An aspartate on a helix, close to a valine and two phenylalanines, puts a negative charge beside a greasy patch on the small ribosomal subunit protein bS6 from the Patescibacteria group. The binder facing this site is an antibody Fv.

The target sequence: MKENKIKYQIVVVLDPKVEKKEVFIDKIGDFIDGMGAKVAKKENLGTKELAYEIKENNKADFWILNVESEKNLKFNDFNVFLNREVNVIRYLILK

The starting design: VH: QVQLVQSGAEVKKPGASVKVSCKASGYDFSRGYAHWVRQAPGQGLEWMGYILQKYDIIKYNEKFRGKATMTSDTSASTAYMELSSLRSDDTAVYYCARELRGYYYFDYWGQGTTVTVSS VL: DIVMTQSPSTLSASVGDRVTITCKASQDIDDDLAWYQQKPGKAPKLLISDADTLESGVPSRFSGSGSGTEFTLTISSLQPDDFATYFCQQYDSQSATFGQGTKLEIK

Here is the predicted structure of the unmutated complex.
């Protein structure tokens, strides 16, 4: 019997000055793959104005990673990974 | 055939240091978690922490912060743990153990390295 | 910190017996529990993950059950190779905490 997959959305807010944003998003996807999960879809929502300045930026590039997993994920190490990435202004993990 | 082979037994005097190695084979070492677990004579198991080299992530059980230093050499597929300022109560078997996904249960273990600290 | 308490500390049994070992967690750990077998002078061996999932190559006479705070390891018909020390371990809090162990001895 195939169990229902657990779904997450990971919103990644990037510094608009990042070169080769797709390569960086692929790096995040590789981390997720190492957690035993699959990135089912990557969506670039484009550059959007921010309601207030963050890290000297009034605009940011928004990405959504749709993630599927057979098991509940533990994000502590993922949080350490992303919190150290200067190119990531913000991120949000939604279940 | 995942395999973890540890360095041999060590006998040390109080105040010395020891560095235990754990050579991995059969998987991509850089993407795995290398954990360390100790077992004092006649006692249970204590988790000491881990290193995940690919992302430069190291986490210590607070009990062992300052006592243990965990490093790795990805080119040699080897994890290391150094114990400093050894005392007699550091006498134990030290295991390396791996897991892949940050769930913190251990599917493969090294054979253990006995460290004996005696005056 | 989550405290894992095993009972009994020592269990004497005969070949063919059904034995049950209990592990209690100081807080709800869902099903984030593993069981290990350890023989003298050897490293622990993973038997069960997620409270009830048998690892590959582990004999079917081993089974696990439980969730929340109470868990059991059962050996349905004890074999000579099963005399060892057994540990439970929680991994719910992105840490590892082991029970103190249960030594299973020949009666």
């Amino acid at each position: 019997m195939k169990e229902n997959k657990i779904k997450y959305q990971i919103v990644v807010v990037l510094d608009p000055k990042v070169e080769k944003k797709e390569v960086f998003i692929d790096k995040i996807g590789d981390f997720i793959d190492g957690m035993g999960a699959k990135v089912a879809k990557k969506e670039n929502l484009g550059t959007k104005e921010l309601a207030y300045e963050i890290k000297e930026n009034n605009k940011a590039d928004f990405w959504i990673l749709n993630v599927e997993s057979e098991k509940n994920l533990k994000f502590n190490d993922f949080n350490v990974f992303l919190n150290r990435e200067v190119n990531v202004i913000r991120y949000l993990i939604l279940k | 055939q995942v395999q973890l082979v540890q360095s041999g037994a060590e006998v040390k005097k109080p105040g010395a240091s020891v560095k235990v190695s754990c050579k991995a084979s059969g998987y991509d070492f850089s993407r795995g978690y290398a954990h360390w677990v100790r077992q004092a004579p006649g006692q249970g198991l204590e988790w000491m922490g881990y290193i995940l080299q690919k992302y430069d992530i190291i986490k210590y059980n607070e009990k062992f912060r300052g006592k243990a230093t965990m490093t790795s050499d990805t080119s040699a597929s080897t994890a290391y743990m150094e114990l400093s300022s050894l005392r007699s109560d550091d006498t134990a078997v030290y295991y390396c153990a791996r897991e892949l996904r940050g769930y913190y249960y251990f599917d493969y273990w090294g054979q253990g390295t006995t460290v004996t600290v005696s005056s | 910190d989550i405290v894992m308490t095993q009972s009994p500390s020592t269990l004497s049994a005969s070949v063919g017996d059904r034995v049950t070992i209990t592990c209690k967690a100081s807080q709800d750990i869902d099903d984030d529990l593993a069981w290990y077998q350890q023989k003298p002078g050897k490293a622990p061996k993973l038997l069960i993950s997620d409270a009830d999932t048998l690892e590959s190559g582990v004999p079917s006479r081993f089974s696990g059950s439980g969730s929340g705070t109470e868990f059991t390891l059962t050996i349905s018909s004890l074999q000579p190779d099963d005399f060892a020390t057994y540990f439970c371990q929680q991994y719910d809090s992105q840490s590892a905490t082991f029970g103190q162990g249960t030594k299973l001895e020949i009666k």

Numbering runs sequentially along each chain, without an antibody scheme. The target's aspartate is D77, and its patch is F31, V80 and F81. The site also includes acidic D30 and D33 and the loop lysines K71 and K74.

Structures and outcomes alike are computed rather than measured, with each change judged by how a structure prediction model rates the interface. Each design is built from the best so far, called the reference, and its substitutions carry forward only if it scores above that reference.

## Design 1: serine and aspartate

What happens with heavy-chain R to S at position 101 and light-chain Q to D at position 94? The modelled interaction gets much weaker. Heavy-chain R101 lay against target M35 and G36, while light-chain Q94 touched target K74 and hydrogen-bonded to the N76 backbone. The variant cannot be placed reliably, so its contacts offer no explanation.

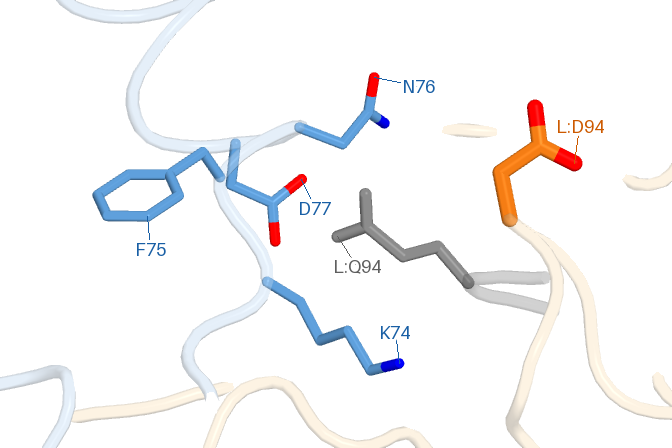
Light-chain Q to D at position 94, laid onto the earlier pose, with the old side chain gray, the new one orange and target K74, F75, N76 and D77 blue. The close-ups each come from a single predicted structure, whose polar contacts are dashed; the discussion ignores those that don't recur across predictions.

## Design 2: two arginines

How do heavy-chain R to K at position 31 and R to G at position 101 fare? They score far below the reference. Heavy-chain R31 formed salt bridges with target D30 and D33. Lysine keeps that positive charge, while glycine removes the side chain beside target M35 and G36, but the new arrangement is uncertain.

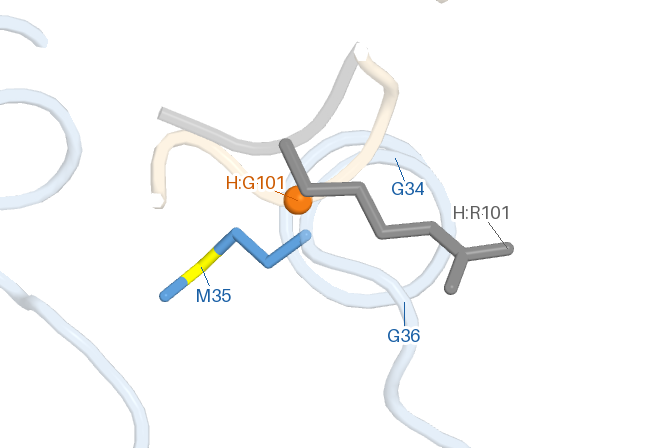
Heavy-chain R to G at position 101, with target G34, M35 and G36.

## Design 3: lysine and tyrosine

What about heavy-chain Y to K at position 33 with light-chain D to Y at position 92? The modelled interaction gets stronger, and this becomes the reference. Heavy-chain K33 makes a salt bridge with target D77, where tyrosine offered a hydrogen bond and packing. Light-chain Y92 only grazes target K74, giving up a salt bridge, while heavy-chain R101 gains a salt bridge and backbone hydrogen bond with target D33. The new charge pairs plausibly outweigh the lost one.

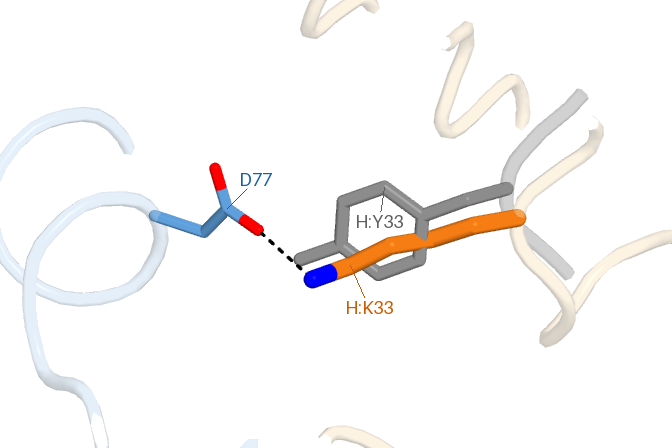
Heavy-chain Y to K at position 33, with target D77.

## Design 4: acids and amides

What follows from heavy-chain D to N at position 56, plus light-chain D to E at position 32 and Q to D at position 94? The design scores above the reference and replaces it. Heavy-chain N56 keeps the backbone hydrogen bond to target R84. Light-chain E32 retains the salt bridge with target K74 and, perhaps through its longer reach, bonds to the N72 backbone. Light-chain D94 leaves target N76 for K74, whose charge should suit it.

Elsewhere, hydrogen bonds form from heavy-chain Y50 to target N76 and from the light-chain Y91 backbone to target K74, while heavy-chain Y104 loses one to target D77. No single substitution can take the credit.

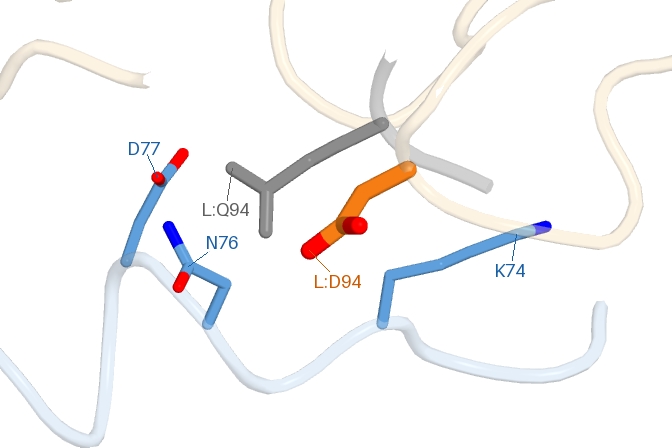
Light-chain Q to D at position 94, with target K74, N76 and D77.

## Design 5: two tyrosines

What comes of heavy-chain Y to V at position 50 and light-chain Y to L at position 91? The result is a much weaker modelled interaction. Valine cannot reproduce the hydrogen bonds from heavy-chain Y50 to target N76 and D77, which may matter. Light-chain Y91 bonded to target K74 through its backbone, but no dependable structure shows whether leucine does.

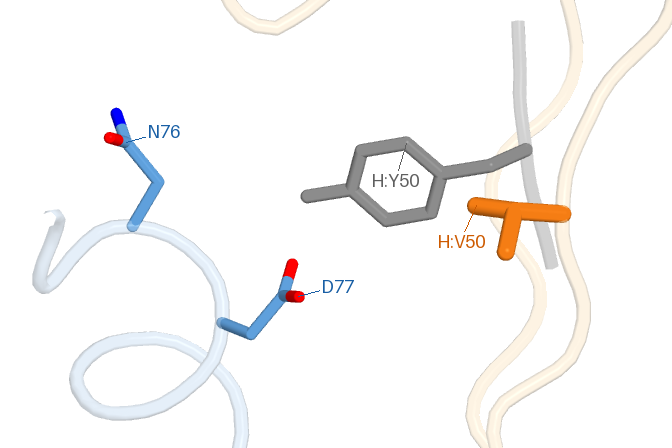
Heavy-chain Y to V at position 50, with target N76 and D77.

## Design 6: leucines and an aspartate

How do heavy-chain Y to L at position 55 and N to D at position 56 combine with light-chain D to L at position 50? Together they score far below the reference. Heavy-chain Y55 rested on target F31 and F81, and light-chain D50 paired with target K71. Losing the ring or the charge could be costly, though the variant's placement is unresolved.

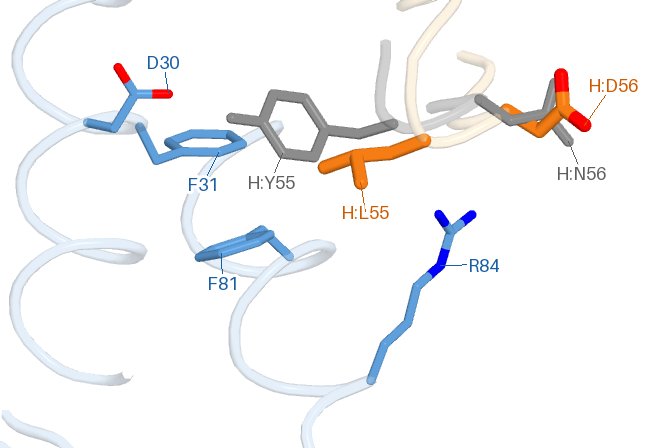
Heavy-chain Y to L at position 55 and N to D at position 56, laid onto the earlier pose near target F31, F81 and R84.

## Design 7: tyrosine and valine

What do heavy-chain K to Y at position 33 and I to V at position 57 do? They make the modelled interaction much weaker. Tyrosine gives up the charge that paired with target D77, and valine shortens a side chain nestled among target F31, D77, V80 and F81. Either could contribute, and no trustworthy pose emerges.

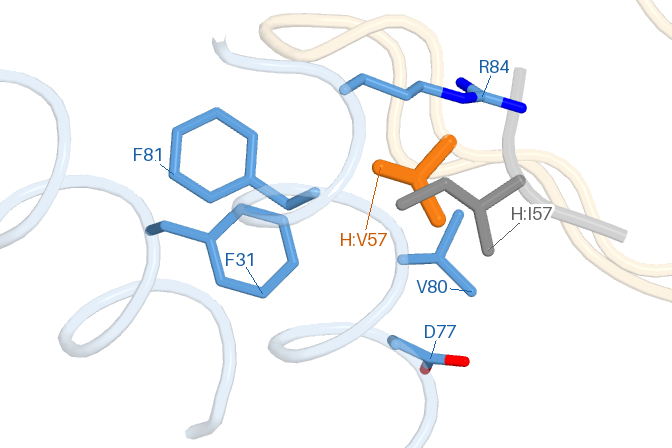
Heavy-chain I to V at position 57, with target F31, D77, V80 and F81.

## Design 8: a larger ring, a shorter acid

What happens with heavy-chain Y to W at position 55 and light-chain E to D at position 32? This pair scores below the reference. Tryptophan keeps tyrosine's contacts and adds target K27 and D30. Light-chain D32 abandons target N72 and K74 for K71, and light-chain D94 also leaves K74. The extra packing may not repay the looser hold on that lysine.

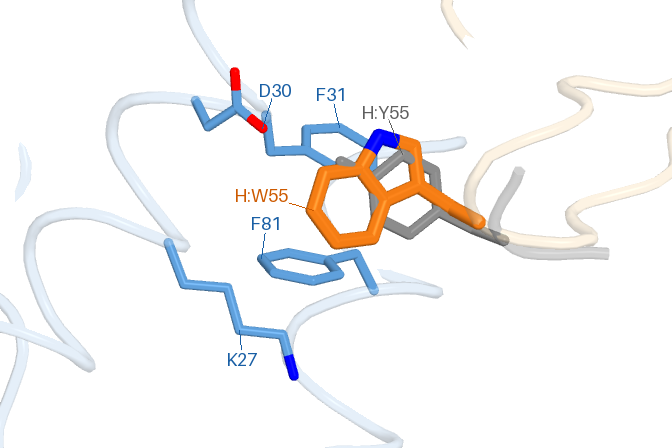
Heavy-chain Y to W at position 55, with target K27, D30, F31 and F81.

## Design 9: across three loops

What about heavy-chain R to Y at position 101, with light-chain E to N at position 32 and S to I at position 93? The modelled interaction gets far weaker. Heavy-chain Y101 touches target G36 where arginine touched G34, and light-chain I93 finds no lasting partner. Light-chain N32 offers target K74 a hydrogen bond in place of a salt bridge, and light-chain D94 slips off that lysine, again suggesting that K74 prefers acids nearby.

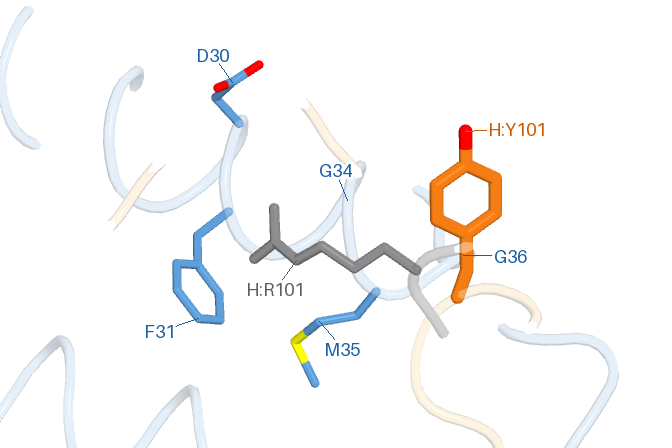
Heavy-chain R to Y at position 101, with target G34, M35 and G36.

## Design 10: glycine, phenylalanine and leucine

Where do heavy-chain R to G at position 101 and Y to F at position 105, plus light-chain Y to L at position 92, leave the design? It scores below the reference. Glycine loses arginine's packing against target G34, while the other two positions make little or no contact before or after. The salt bridge from light-chain D50 to target K71 also disappears, a possible indirect cost.

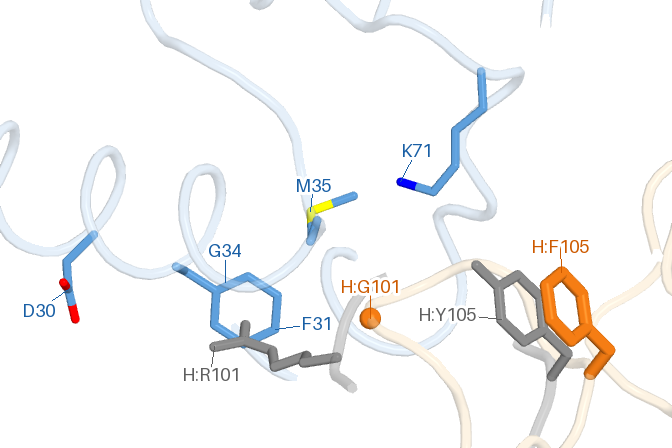
Heavy-chain R to G at position 101 and Y to F at position 105, with target G34, M35 and K71.

## Design 11: phenylalanine, glycine and asparagine

What follows from heavy-chain Y to F at position 55, with light-chain S to G at position 93 and D to N at position 94? The modelled interaction gets weaker. The antibody sits differently: heavy-chain F55 meets target V11, V13, F62, R90 and L92 instead of F31 and F81. The two light-chain positions move from target K74 toward K41 and E43, so this is no simple local change.

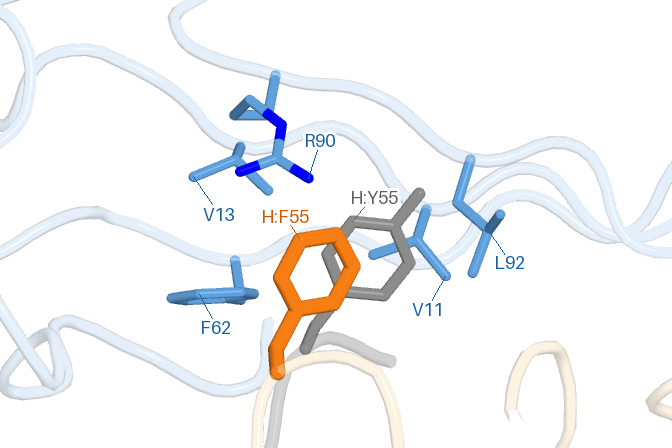
Heavy-chain Y to F at position 55, with the old binder laid onto the new pose near target V11, V13, F62, R90 and L92.

## Design 12: methionines and a glutamine

How do heavy-chain Y to M at position 55, K to Q at position 59 and R to M at position 101 fare? They score far below the reference. Heavy-chain K59 only brushed target N76, whereas the tyrosine and arginine made firmer contacts. Flexible methionine may replace those poorly, but the pose is too uncertain to tell.

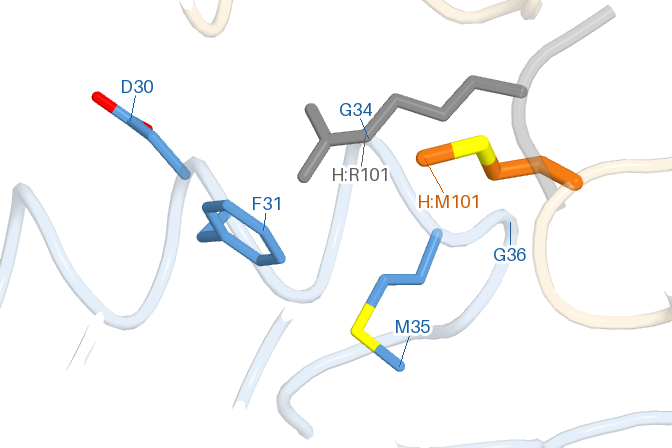
Heavy-chain R to M at position 101, with target G34, M35 and G36.

## Design 13: adjacent positions

What comes of heavy-chain N to D at position 56 and I to T at position 57? The modelled interaction becomes much weaker. No reliable placement emerges, but aspartate made the same backbone bond to target R84 in earlier references. Suspicion therefore leans toward threonine, which would bring a hydroxyl to the greasy patch.

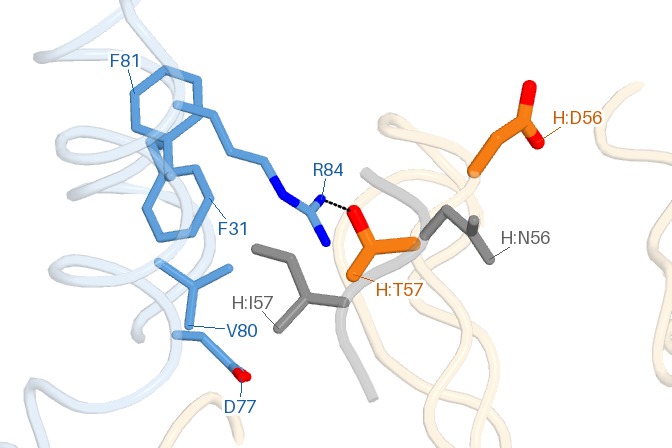
Heavy-chain I to T at position 57 and N to D at position 56, with target F31, V80, F81 and R84.

## Design 14: asparagine and leucine

What do heavy-chain I to N at position 57 and G to L at position 102 do? The design scores far below the reference. Asparagine hydrogen-bonds to target D77 and R84 but loses isoleucine's contact with F31 and F81. Leucine leans on target G36, where glycine skimmed G34 and M35. New polar bonds seem a poor trade for hydrophobic packing, although leucine's bulk may also count.

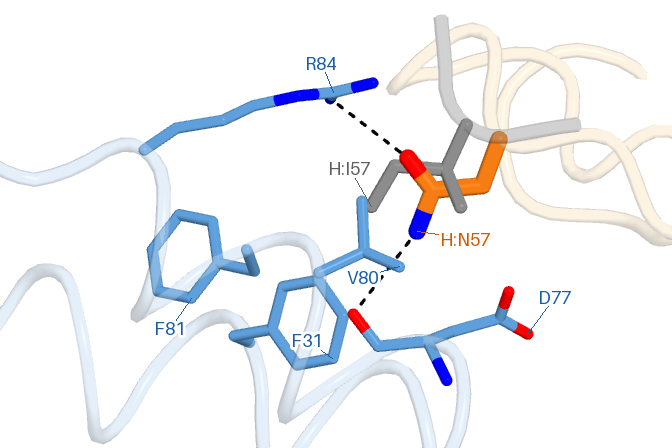
Heavy-chain I to N at position 57, with target F31, D77, V80, F81 and R84.

## Design 15: a glycine and methionines

What about heavy-chain Y to G at position 55, R to M at position 101 and Y to M at position 104? A far weaker modelled interaction results. The two rings covered target F31, F81 and K74, and the arginine met G34. Lost packing is a reasonable guess, with no credible pose to confirm it.

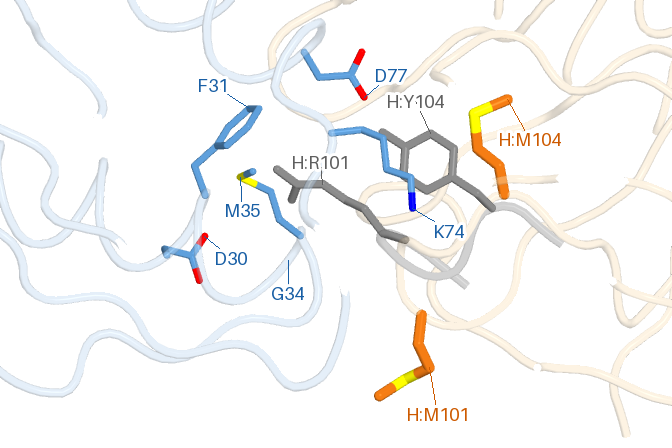
Heavy-chain R to M at position 101 and Y to M at position 104, laid onto the earlier pose near target G34, K74 and D77.

## Design 16: lysine and threonine

How does heavy-chain Y to K at position 55 combine with light-chain D to T at position 94? The combination scores far below the reference. Lysine would put a charge against target F31 and F81, and threonine removes an acid beside target K74. Both look unfavorable, though the new contacts cannot be established.

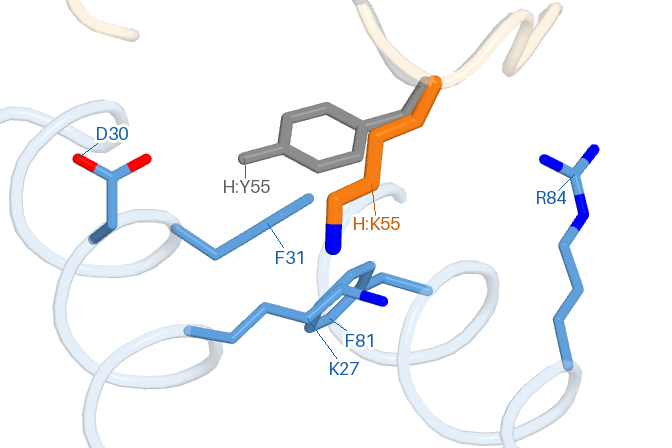
Heavy-chain Y to K at position 55, laid onto the earlier pose near target F31, F81 and R84.

## Design 17: aromatic exchanges

What happens with heavy-chain Y to F at position 55 and Y to W at position 103? The modelled interaction gets much weaker. The antibody relocates, with heavy-chain F55 again on the target surface around V11 and F62. Heavy-chain W103 meets target K7, A40 and N66 to E68, where tyrosine met K71. Both relocated designs carry heavy-chain F55, hinting that the missing hydroxyl influences placement, though the contacts do not show how.

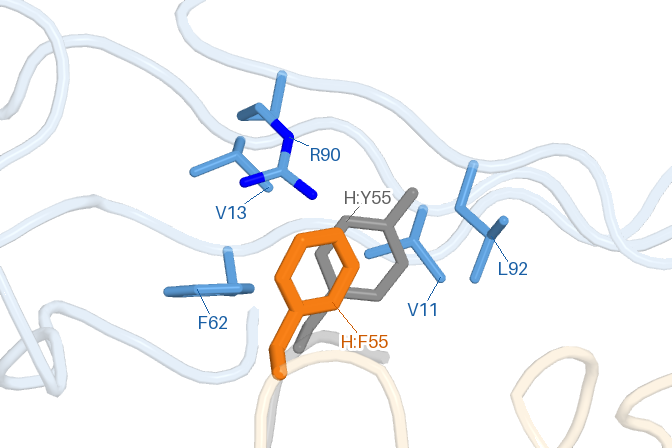
Heavy-chain Y to F at position 55, with the old binder laid onto the new pose near target V11, V13 and F62.

## Design 18: the arginines revisited

How do heavy-chain R to K at position 31 and R to G at position 101 fare in the current reference? They score below it, by less than they trailed the starting design. Neither heavy-chain K31 nor the unchanged heavy-chain K54 keeps a salt bridge with target D30, and glycine only brushes target M35 and G36. Positive charge alone may not replace arginine's reach.

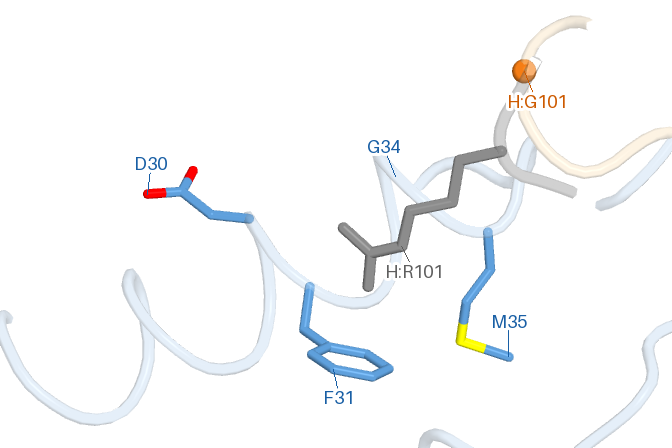
Heavy-chain R to G at position 101, with target D30, F31, G34 and M35.

## What this target wants

Design 4 is the best overall and scores far above the start, with moderate confidence in its predicted interface. It carries heavy-chain K33 and N56 and light-chain E32, Y92 and D94.

Its sequence: VH: QVQLVQSGAEVKKPGASVKVSCKASGYDFSRGKAHWVRQAPGQGLEWMGYILQKYNIIKYNEKFRGKATMTSDTSASTAYMELSSLRSDDTAVYYCARELRGYYYFDYWGQGTTVTVSS VL: DIVMTQSPSTLSASVGDRVTITCKASQDIDDELAWYQQKPGKAPKLLISDADTLESGVPSRFSGSGSGTEFTLTISSLQPDDFATYFCQQYYSDSATFGQGTKLEIK

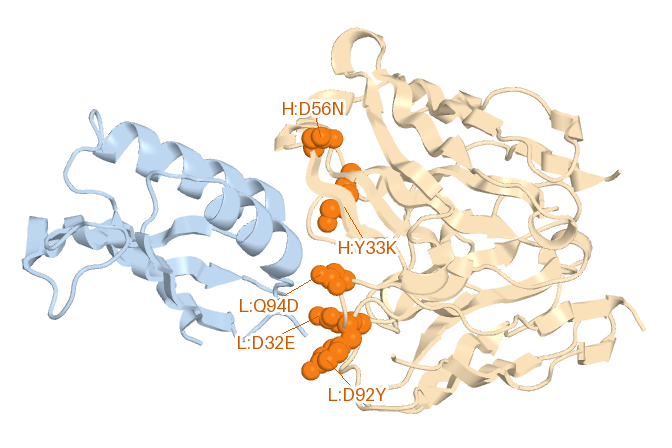
The final complex, with the target pale blue, the binder pale orange and side chains that differ from the start as orange spheres.

The predictions favor hydrophobic cover for target F31, V80 and F81, supplied by tyrosine at heavy-chain position 55 and isoleucine at 57, with heavy-chain L52 alongside. For target D77, they favor a positive charge at heavy-chain position 33 and a hydrogen-bonding tyrosine at 50.

Around that core, they favor complementary charges: heavy-chain R31 and K54 for target D30, light-chain E32 and D94 for target K74, and light-chain D50 for target K71. Heavy-chain R101, Y103 and Y104 add packing against target G34, K71 and K74, respectively.

Because substitutions always come in groups here, each preference is an inference. Still, the predictions argue against replacing heavy-chain Y55 or R101, making heavy-chain I57 smaller or polar, and withdrawing the acids around target K74.